The binder covers a patch of a Leptolyngbyaceae thioredoxin that runs from an exposed tryptophan beside the active-site cysteines, across a pair of aspartates and a short helical stretch, to a loop carrying an arginine. Every structure and every effect on binding described here is a prediction from computation, with no measurement behind it.

Target sequence: MQSAIDHKDFQQEVLQSAIPVVVHFWAPWCGLCRMIEPHLNSLAHEFGTGLKLVGINADDNLHLASNYQIRDLPTVLIFEQGKLLRRIDQLHRKEELPRLLKDALQPLAVES

Starting binder, a 79-residue minibinder: SPKRRRVEEVLRRFFAYARRNGPDMDEARRVADSVLALIAREGPDSPQLERFANAKEFPKSARALFVMLANNVKDALNQ

Co-folded model of the target and the binder:
């Protein structure tokens, strides 16, 4: 399970990352967050060093949840070169996530 | 009014969300009351510092709920 990071770590790990970053906002009480975690881990494994997966506990990171206008959990944000490229939220079932992730990451995977 | 109706819809969705995702429903009710009171005092664009101070009066397990509801009510009022 990804550990929570603070604002300083977010700058370094997400905004200043040389590779694309998938950011997963979660909370311990969020059942669907737990259910999508295997999909996120599997995706990160498939990309190897071409993708970074960062978990953010929203209860521990209020300013990040506010700054990125998190409205529900889970919320998945995809960053490249410090820019927010995609927001995936309002998920009802874990089965919705794999296709949404592949669609969002397909252009970034060209870095072969 | 249209703004009142939009906020009522946000609250309805918030409680349905809390019910489905497992947060304590009594705590969800207290969060909603506090968010609405803050916005009534400070408006929908209340300073981030004041939102965090209010959220931190809740147990850790409810703080994200506070921030998320505040975001959704702000959006509803600014439509």
């Amino acid at each position: 399970m990804q550990s929570a990071i603070d604002h300083k770590d977010f700058q370094q790990e997400v905004l200043q990352s040389a590779i694309p970053v998938v950011v997963h906002f979660w909370a311990p009480w969020c059942g669907l967050c737990r259910m999508i975690e295997p999909h996120l881990n599997s995706l990160a494994h498939e990309f190897g060093t071409g993708l970074k997966l960062v978990g953010i506990n929203a209860d521990d990171n209020l300013h990040l949840a506010s700054n990125y206008q998190i409205r529900d959990l889970p919320t998945v944000l995809i960053f490249e070169q410090g820019k927010l490229l995609r927001r995936i939220d309002q998920l009802h079932r874990k089965e919705e996530l794999p296709r949404l992730l592949k669609d969002a990451l397909q252009p970034l995977a060209v870095e072969s | 009014s249209p703004k009142r109706r939009r906020v009522e819809e946000v609250l309805r969705r918030f409680f349905a969300y809390a019910r489905r995702n497992g947060p304590d429903m009594d705590e969800a009710r207290r969060v909603a009351d506090s968010v609405l009171a803050l916005i009534a005092r400070e408006g929908p664009d209340s300073p981030q510092l004041e939102r965090f101070a209010n959220a931190k009066e809740f147990p850790k397990s409810a703080r994200a709920l506070f921030v998320m509801l505040a975001n959704n009510v702000k959006d509803a009022l600014n439509q």

At the start, the binder's helix 4 lies along the patch, from target Asp59 and Asp60 to target Arg71. Helix 3 faces target Leu62, His63 and Ser66, while helix 1 and the loop after it meet target Trp29. Each round mutates the parent, meaning the best design so far, and is judged against it. Mutations are always in the binder.

Round 1 makes Asn21His/Arg63Met, and the design is predicted to bind far more weakly. In the parent, Asn21 of helix 1 rests on target Trp29 and Arg63 of helix 4 on target Leu62. The mutant cannot be placed reliably on the target, so neither change can be singled out, and both are dropped.

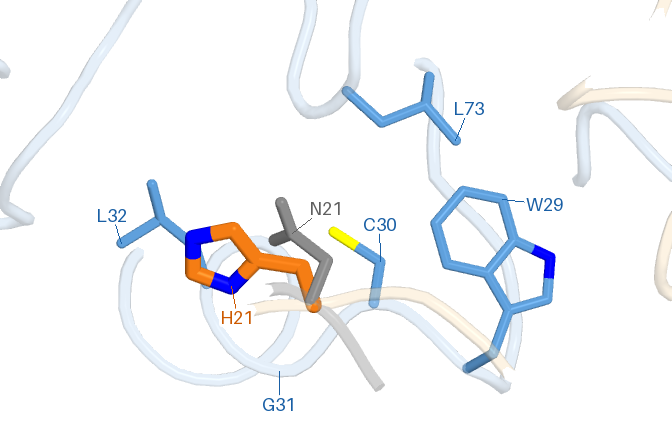
Asn21His near target Trp29, Cys30 and Gly31, with the old side chain in gray, the new one in orange and target residues in blue. The close-ups each come from a single predicted structure, whose polar contacts are dashed; a bond that most other predictions lack is treated as absent in the text.

Round 2 brings Arg51Glu in helix 3, which is predicted to boost binding. Arg51 makes a hydrogen bond to target Ser66, whereas the glutamate only grazes it. Elsewhere, binder Asn71 gains a hydrogen bond to the backbone of target Ala65, so helix 4 may be settling into a better position. The mutant becomes the parent.

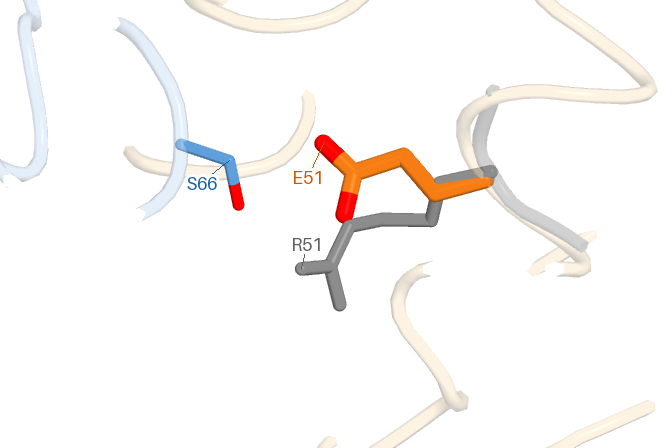
Arg51Glu beside target Ser66.

In round 3, Lys60Leu/Ala64Arg is expected to reduce affinity sharply. In helix 4 of the parent, Lys60 forms a salt bridge with target Asp60, and Ala64 sits against target Ala58 and Asp59, bonding to Asp59 through the backbone. No dependable binding arrangement emerges for the mutant. Lost charge pairing and crowding at the alanine site are both plausible causes, and the pair is discarded.

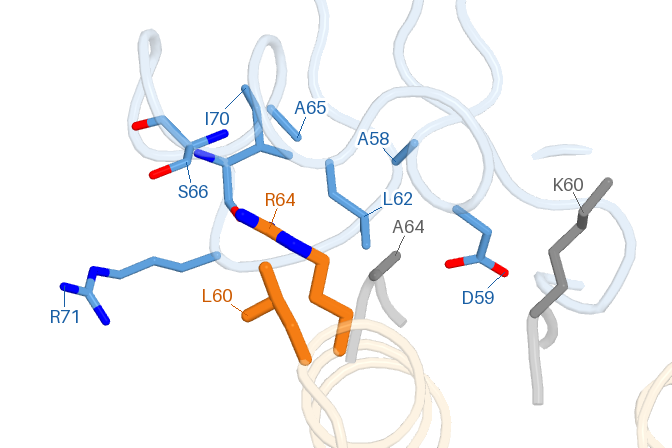
Lys60Leu/Ala64Arg with target Ala58, Asp59, Leu62 and their neighbours.

With Phe52Lys in round 4, the design is far inferior by the score. Phe52 of helix 3 spreads its ring over target Leu62, His63 and Ser66, but the lysine finds no lasting contact. Binder Glu50 now reaches His63, yet Gln48 loses its hydrogen bonds to target Ser66 and Asn67, and Lys56 leaves Leu62. The ring probably seats this whole helix, a job that a flexible, charged chain does poorly. Phe52 stays.

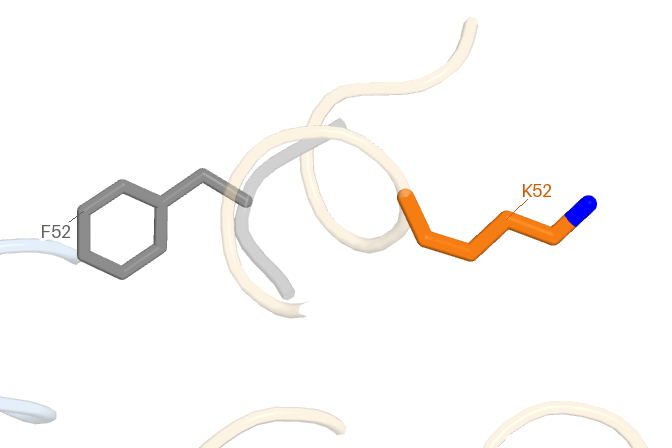
Phe52Lys, with the old binder laid onto the new pose and no target residue near enough to draw.

Round 5, Tyr17His in helix 1, is predicted to diminish binding. Histidine preserves the tyrosine's hydrogen bond to the backbone of target Leu73 but gives up its contact with target Trp29. Binder Asn21 also parts from Trp29, and Lys56 from target Leu62. The smaller, more polar ring apparently covers too little of the tryptophan, so the tyrosine is retained.

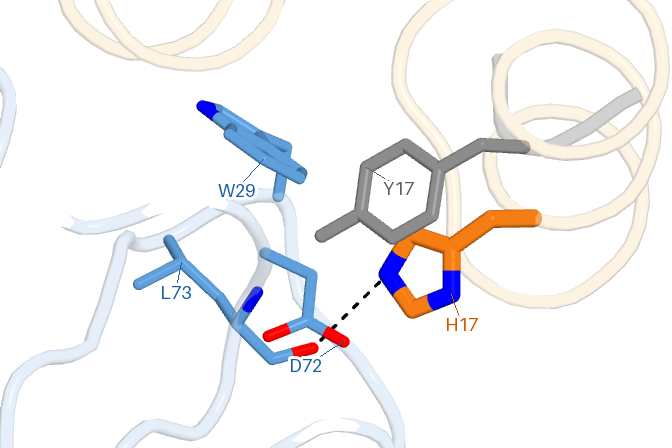
Tyr17His among target Trp29, Asp72 and Leu73.

Asn21Leu, in round 6, leaves predicted binding about the same. Leucine lies against target Trp29 just as asparagine does, which suggests that this edge of the interface accepts either a polar or a nonpolar side chain of that size. The parent is unchanged.

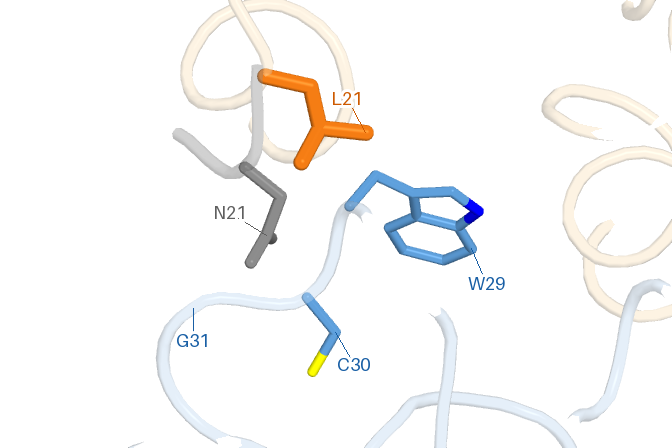
Asn21Leu next to target Trp29, Cys30 and Gly31.

Round 7 combines Pro23Glu/Phe52Tyr and comes out roughly level by the score. Loop residue Pro23 has no persistent target contact in this parent, and glutamate only brushes target Trp29. Tyr52 covers target Leu62, His63 and Ser66 as phenylalanine does, consistent with an aromatic ring being what counts there. Binder Tyr17 picks up target Asp72, without evident benefit. Neither mutation is carried forward.

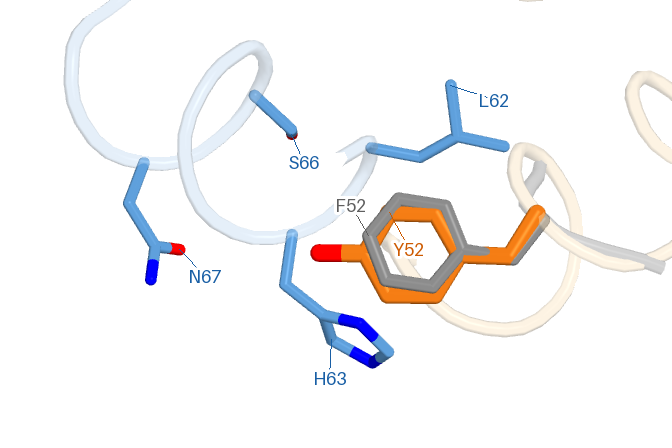
Phe52Tyr against target Leu62, His63, Ser66 and Asn67.

In round 8, Glu42Asn/Asn54Ala is predicted to bind more tightly. Position 42 in helix 2 and position 54 in helix 3 make no sustained contact with the target before or after, so the contacts offer no explanation. An effect on the binder's own fold is possible, since alanine favors helices, but the two changes are not tested apart. Both enter the parent.

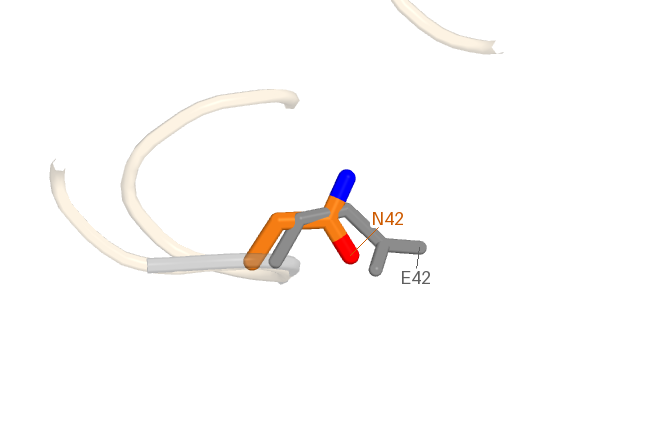
Glu42Asn, with no target residue close enough to appear.

Val67Asn/Asp75Glu, in round 9, is predicted to diminish binding severely. Both sites are in helix 4, where Val67 nestles among target Leu62, Ala65 and Ser66 and Asp75 forms a salt bridge with target Arg71. The mutant's position on the target is too uncertain to read. Burying a polar amide in place of valine seems the harsher change, though the longer acid may contribute. The pair is set aside.

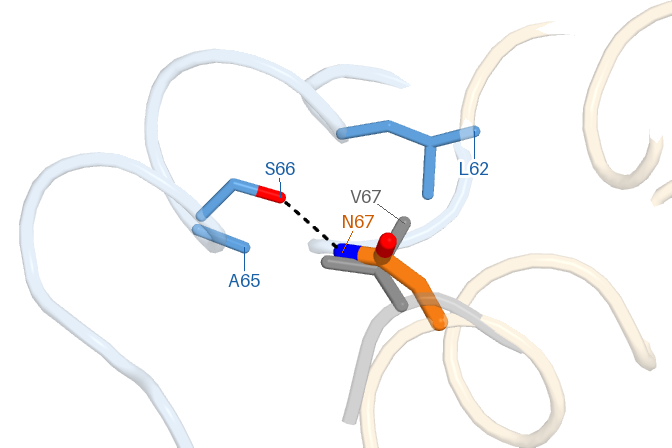
Val67Asn facing target Leu62, Ala65 and Ser66.

Round 10 introduces Ala54Ser/Ala64Leu, which is expected to reduce affinity. Position 54 remains off the interface. Leu64 still touches target Ala58 and Asp59 and adds Leu62, but the backbone hydrogen bond to Asp59 disappears. Binder Ser61 and Leu65 lose their contacts with target Trp29, and Lys56 its contact with Leu62. The larger side chain may prop helix 4 away from the surface, although the serine could share the blame. Both alanines stay.

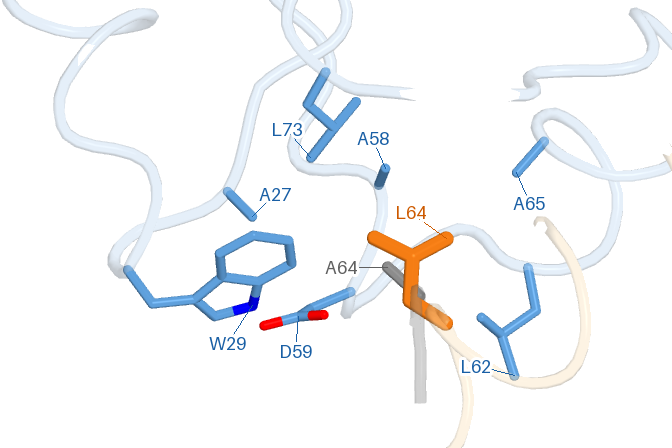
Ala64Leu surrounded by target Trp29, Ala58, Asp59 and Leu62.

Round 11, Glu51Tyr/Lys56Ile in helix 3, is much inferior by the score. Tyr51 loses even the glutamate's faint contact with target Ser66, and Ile56 scarcely reaches target Leu62, on which the lysine rests. A short, branched side chain may be a poor substitute for lysine's long hydrocarbon stem, but these small contact changes do not fully explain so large a drop. The parent stands.

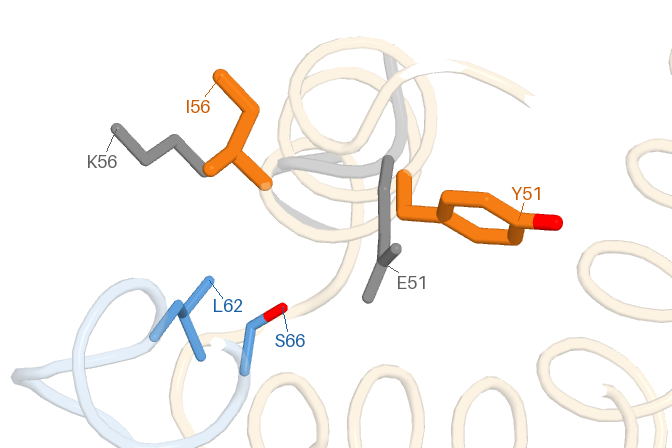
Glu51Tyr/Lys56Ile near target Leu62 and Ser66.

In round 12, Lys60Phe is predicted to bind much more weakly. The salt bridge to target Asp60 and the contact with Asp59 both vanish, and the phenylalanine holds on to nothing. The binder shifts: its Pro23 and Ala62 meet target Trp29 and its Arg63 makes a backbone hydrogen bond to Asp59, while Gln48 releases target Ser66 and Asn67 and Phe52 leaves Leu62. This lone substitution suggests that a positive charge at the aspartates helps align the whole interface. Lys60 is kept.

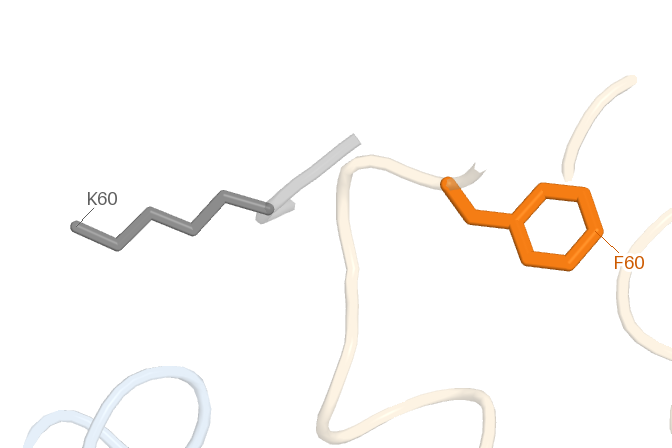
Lys60Phe, with the old binder superimposed on the new pose and no target residue within drawing range.

Round 13 pairs Tyr17Leu/Lys60His, and affinity is expected to fall steeply. Leu17 keeps neither the contact with target Trp29 nor the hydrogen bond to target Leu73. His60 still touches target Asp59 but offers Asp60 a hydrogen bond in place of the salt bridge, and binder Lys56 slips off target Leu62. Earlier rounds show both positions to be sensitive, so either mutation could be responsible, and neither is adopted.

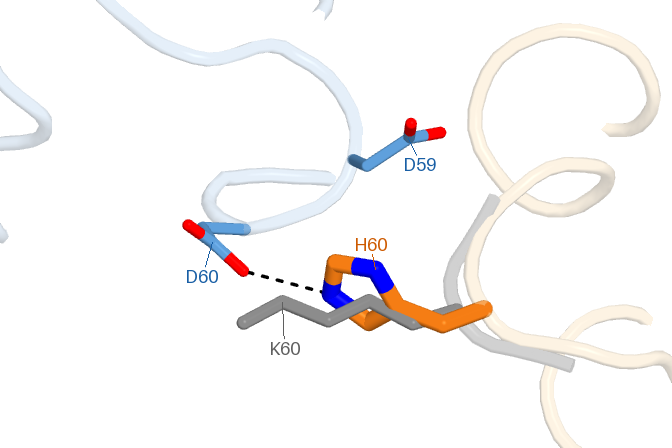
Lys60His opposite target Asp59 and Asp60.

For Tyr17Trp/Asn72Phe in round 14, the prediction is far weaker binding. Trp17 keeps the hydrogen bond to target Leu73 and lies against Trp29, Asp72 and Leu73, and binder Pro23 also reaches Trp29. In helix 4, Phe72 still touches target Arg71 but cannot make the asparagine's hydrogen bond to its backbone. Covering that backbone without a polar partner is a likely cost, though the bulk of tryptophan may also matter. The design is not kept.

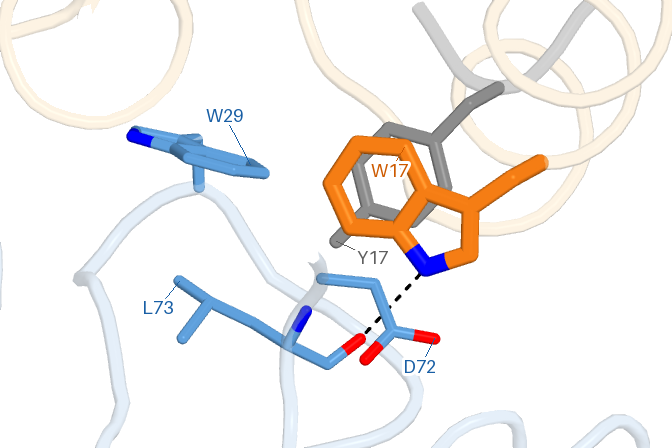
Tyr17Trp alongside target Trp29, Asp72 and Leu73.

Ser46Ala, in round 15, makes no appreciable difference to predicted binding. Neither side chain engages the target from this loop position, and the parent keeps its serine.

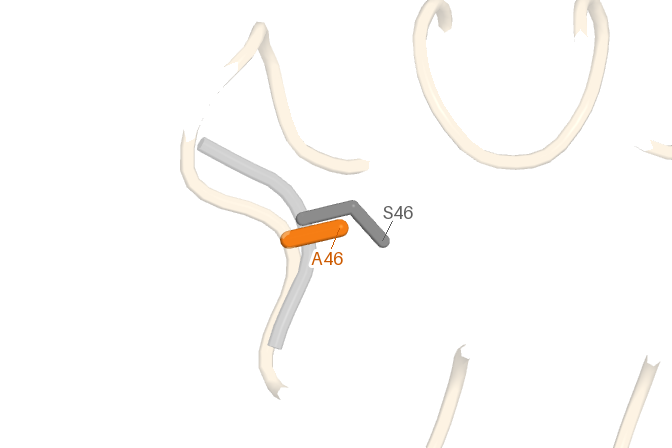
Ser46Ala, with no target residue near enough to be shown.

Round 16 makes Pro23Arg/Glu50Ala, which is expected to enhance affinity. Arg23 extends from its loop to lie against target Trp29, where the proline has no stable contact, and binder Tyr17 gains target Asp72. Position 50 in helix 3 is off the interface with either residue. Arginine's flat, charged end suits an aromatic face, making it a plausible contributor, but the alanine's share cannot be separated. Both mutations are carried forward.

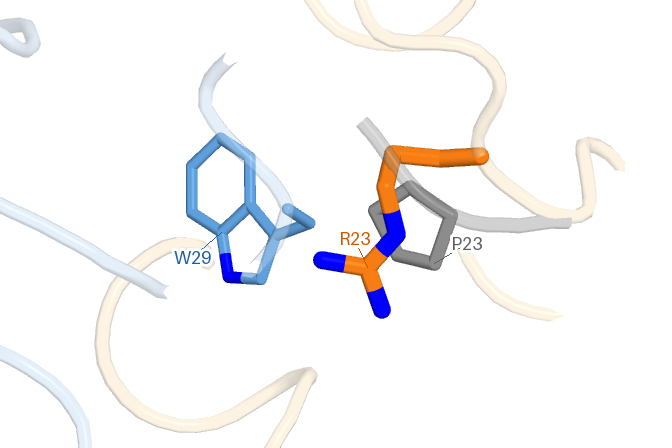
Pro23Arg beside target Trp29.

The best design overall is that of round 16, carrying Pro23Arg/Glu42Asn/Glu50Ala/Arg51Glu/Asn54Ala. It is predicted to bind far more tightly than the start, and its interface is modelled with confidence.

Final sequence: SPKRRRVEEVLRRFFAYARRNGRDMDEARRVADSVLALIARNGPDSPQLAEFAAAKEFPKSARALFVMLANNVKDALNQ

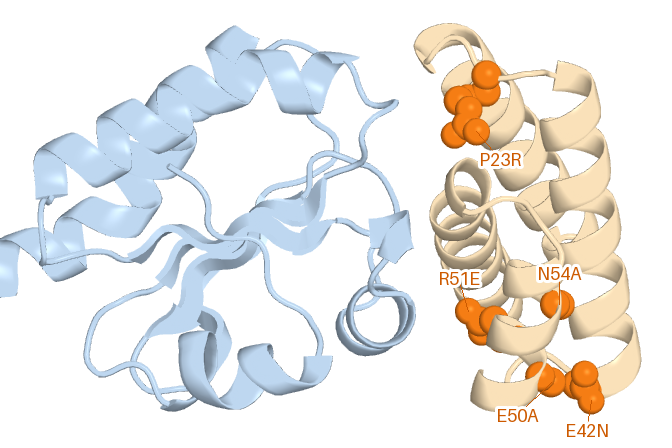
The whole final complex, with the target in pale blue, the binder in pale orange and the side chains that differ from the start as orange spheres.

Against this target, the predictions favor a binder with lysine at 60 for target Asp60, an aromatic ring at 52 over target Leu62 and His63, and tyrosine at 17 to cover target Trp29 while bonding to the Leu73 backbone. Single mutations support each of these. Paired mutations suggest, less firmly, keeping a small residue at 64, a compact nonpolar one at 67, long side chains at 56 and 63, asparagine at 72 and aspartate at 75 for target Arg71. Met68, spanning target Trp29 and the loop from Ile70 to Leu73, looks central but is untested, as are the hydrogen bonds of Gln48, Ser61 and Asn71.

The predicted gains come from the rim and beyond: glutamate at 51, arginine at 23 together with alanine at 50, and asparagine at 42 together with alanine at 54. The changes to avoid are removing the charge at 60, replacing the ring at 52 with lysine, shrinking the ring at 17 and, probably, adding bulk at 64 or trading a backbone hydrogen bond for a larger hydrophobic side chain.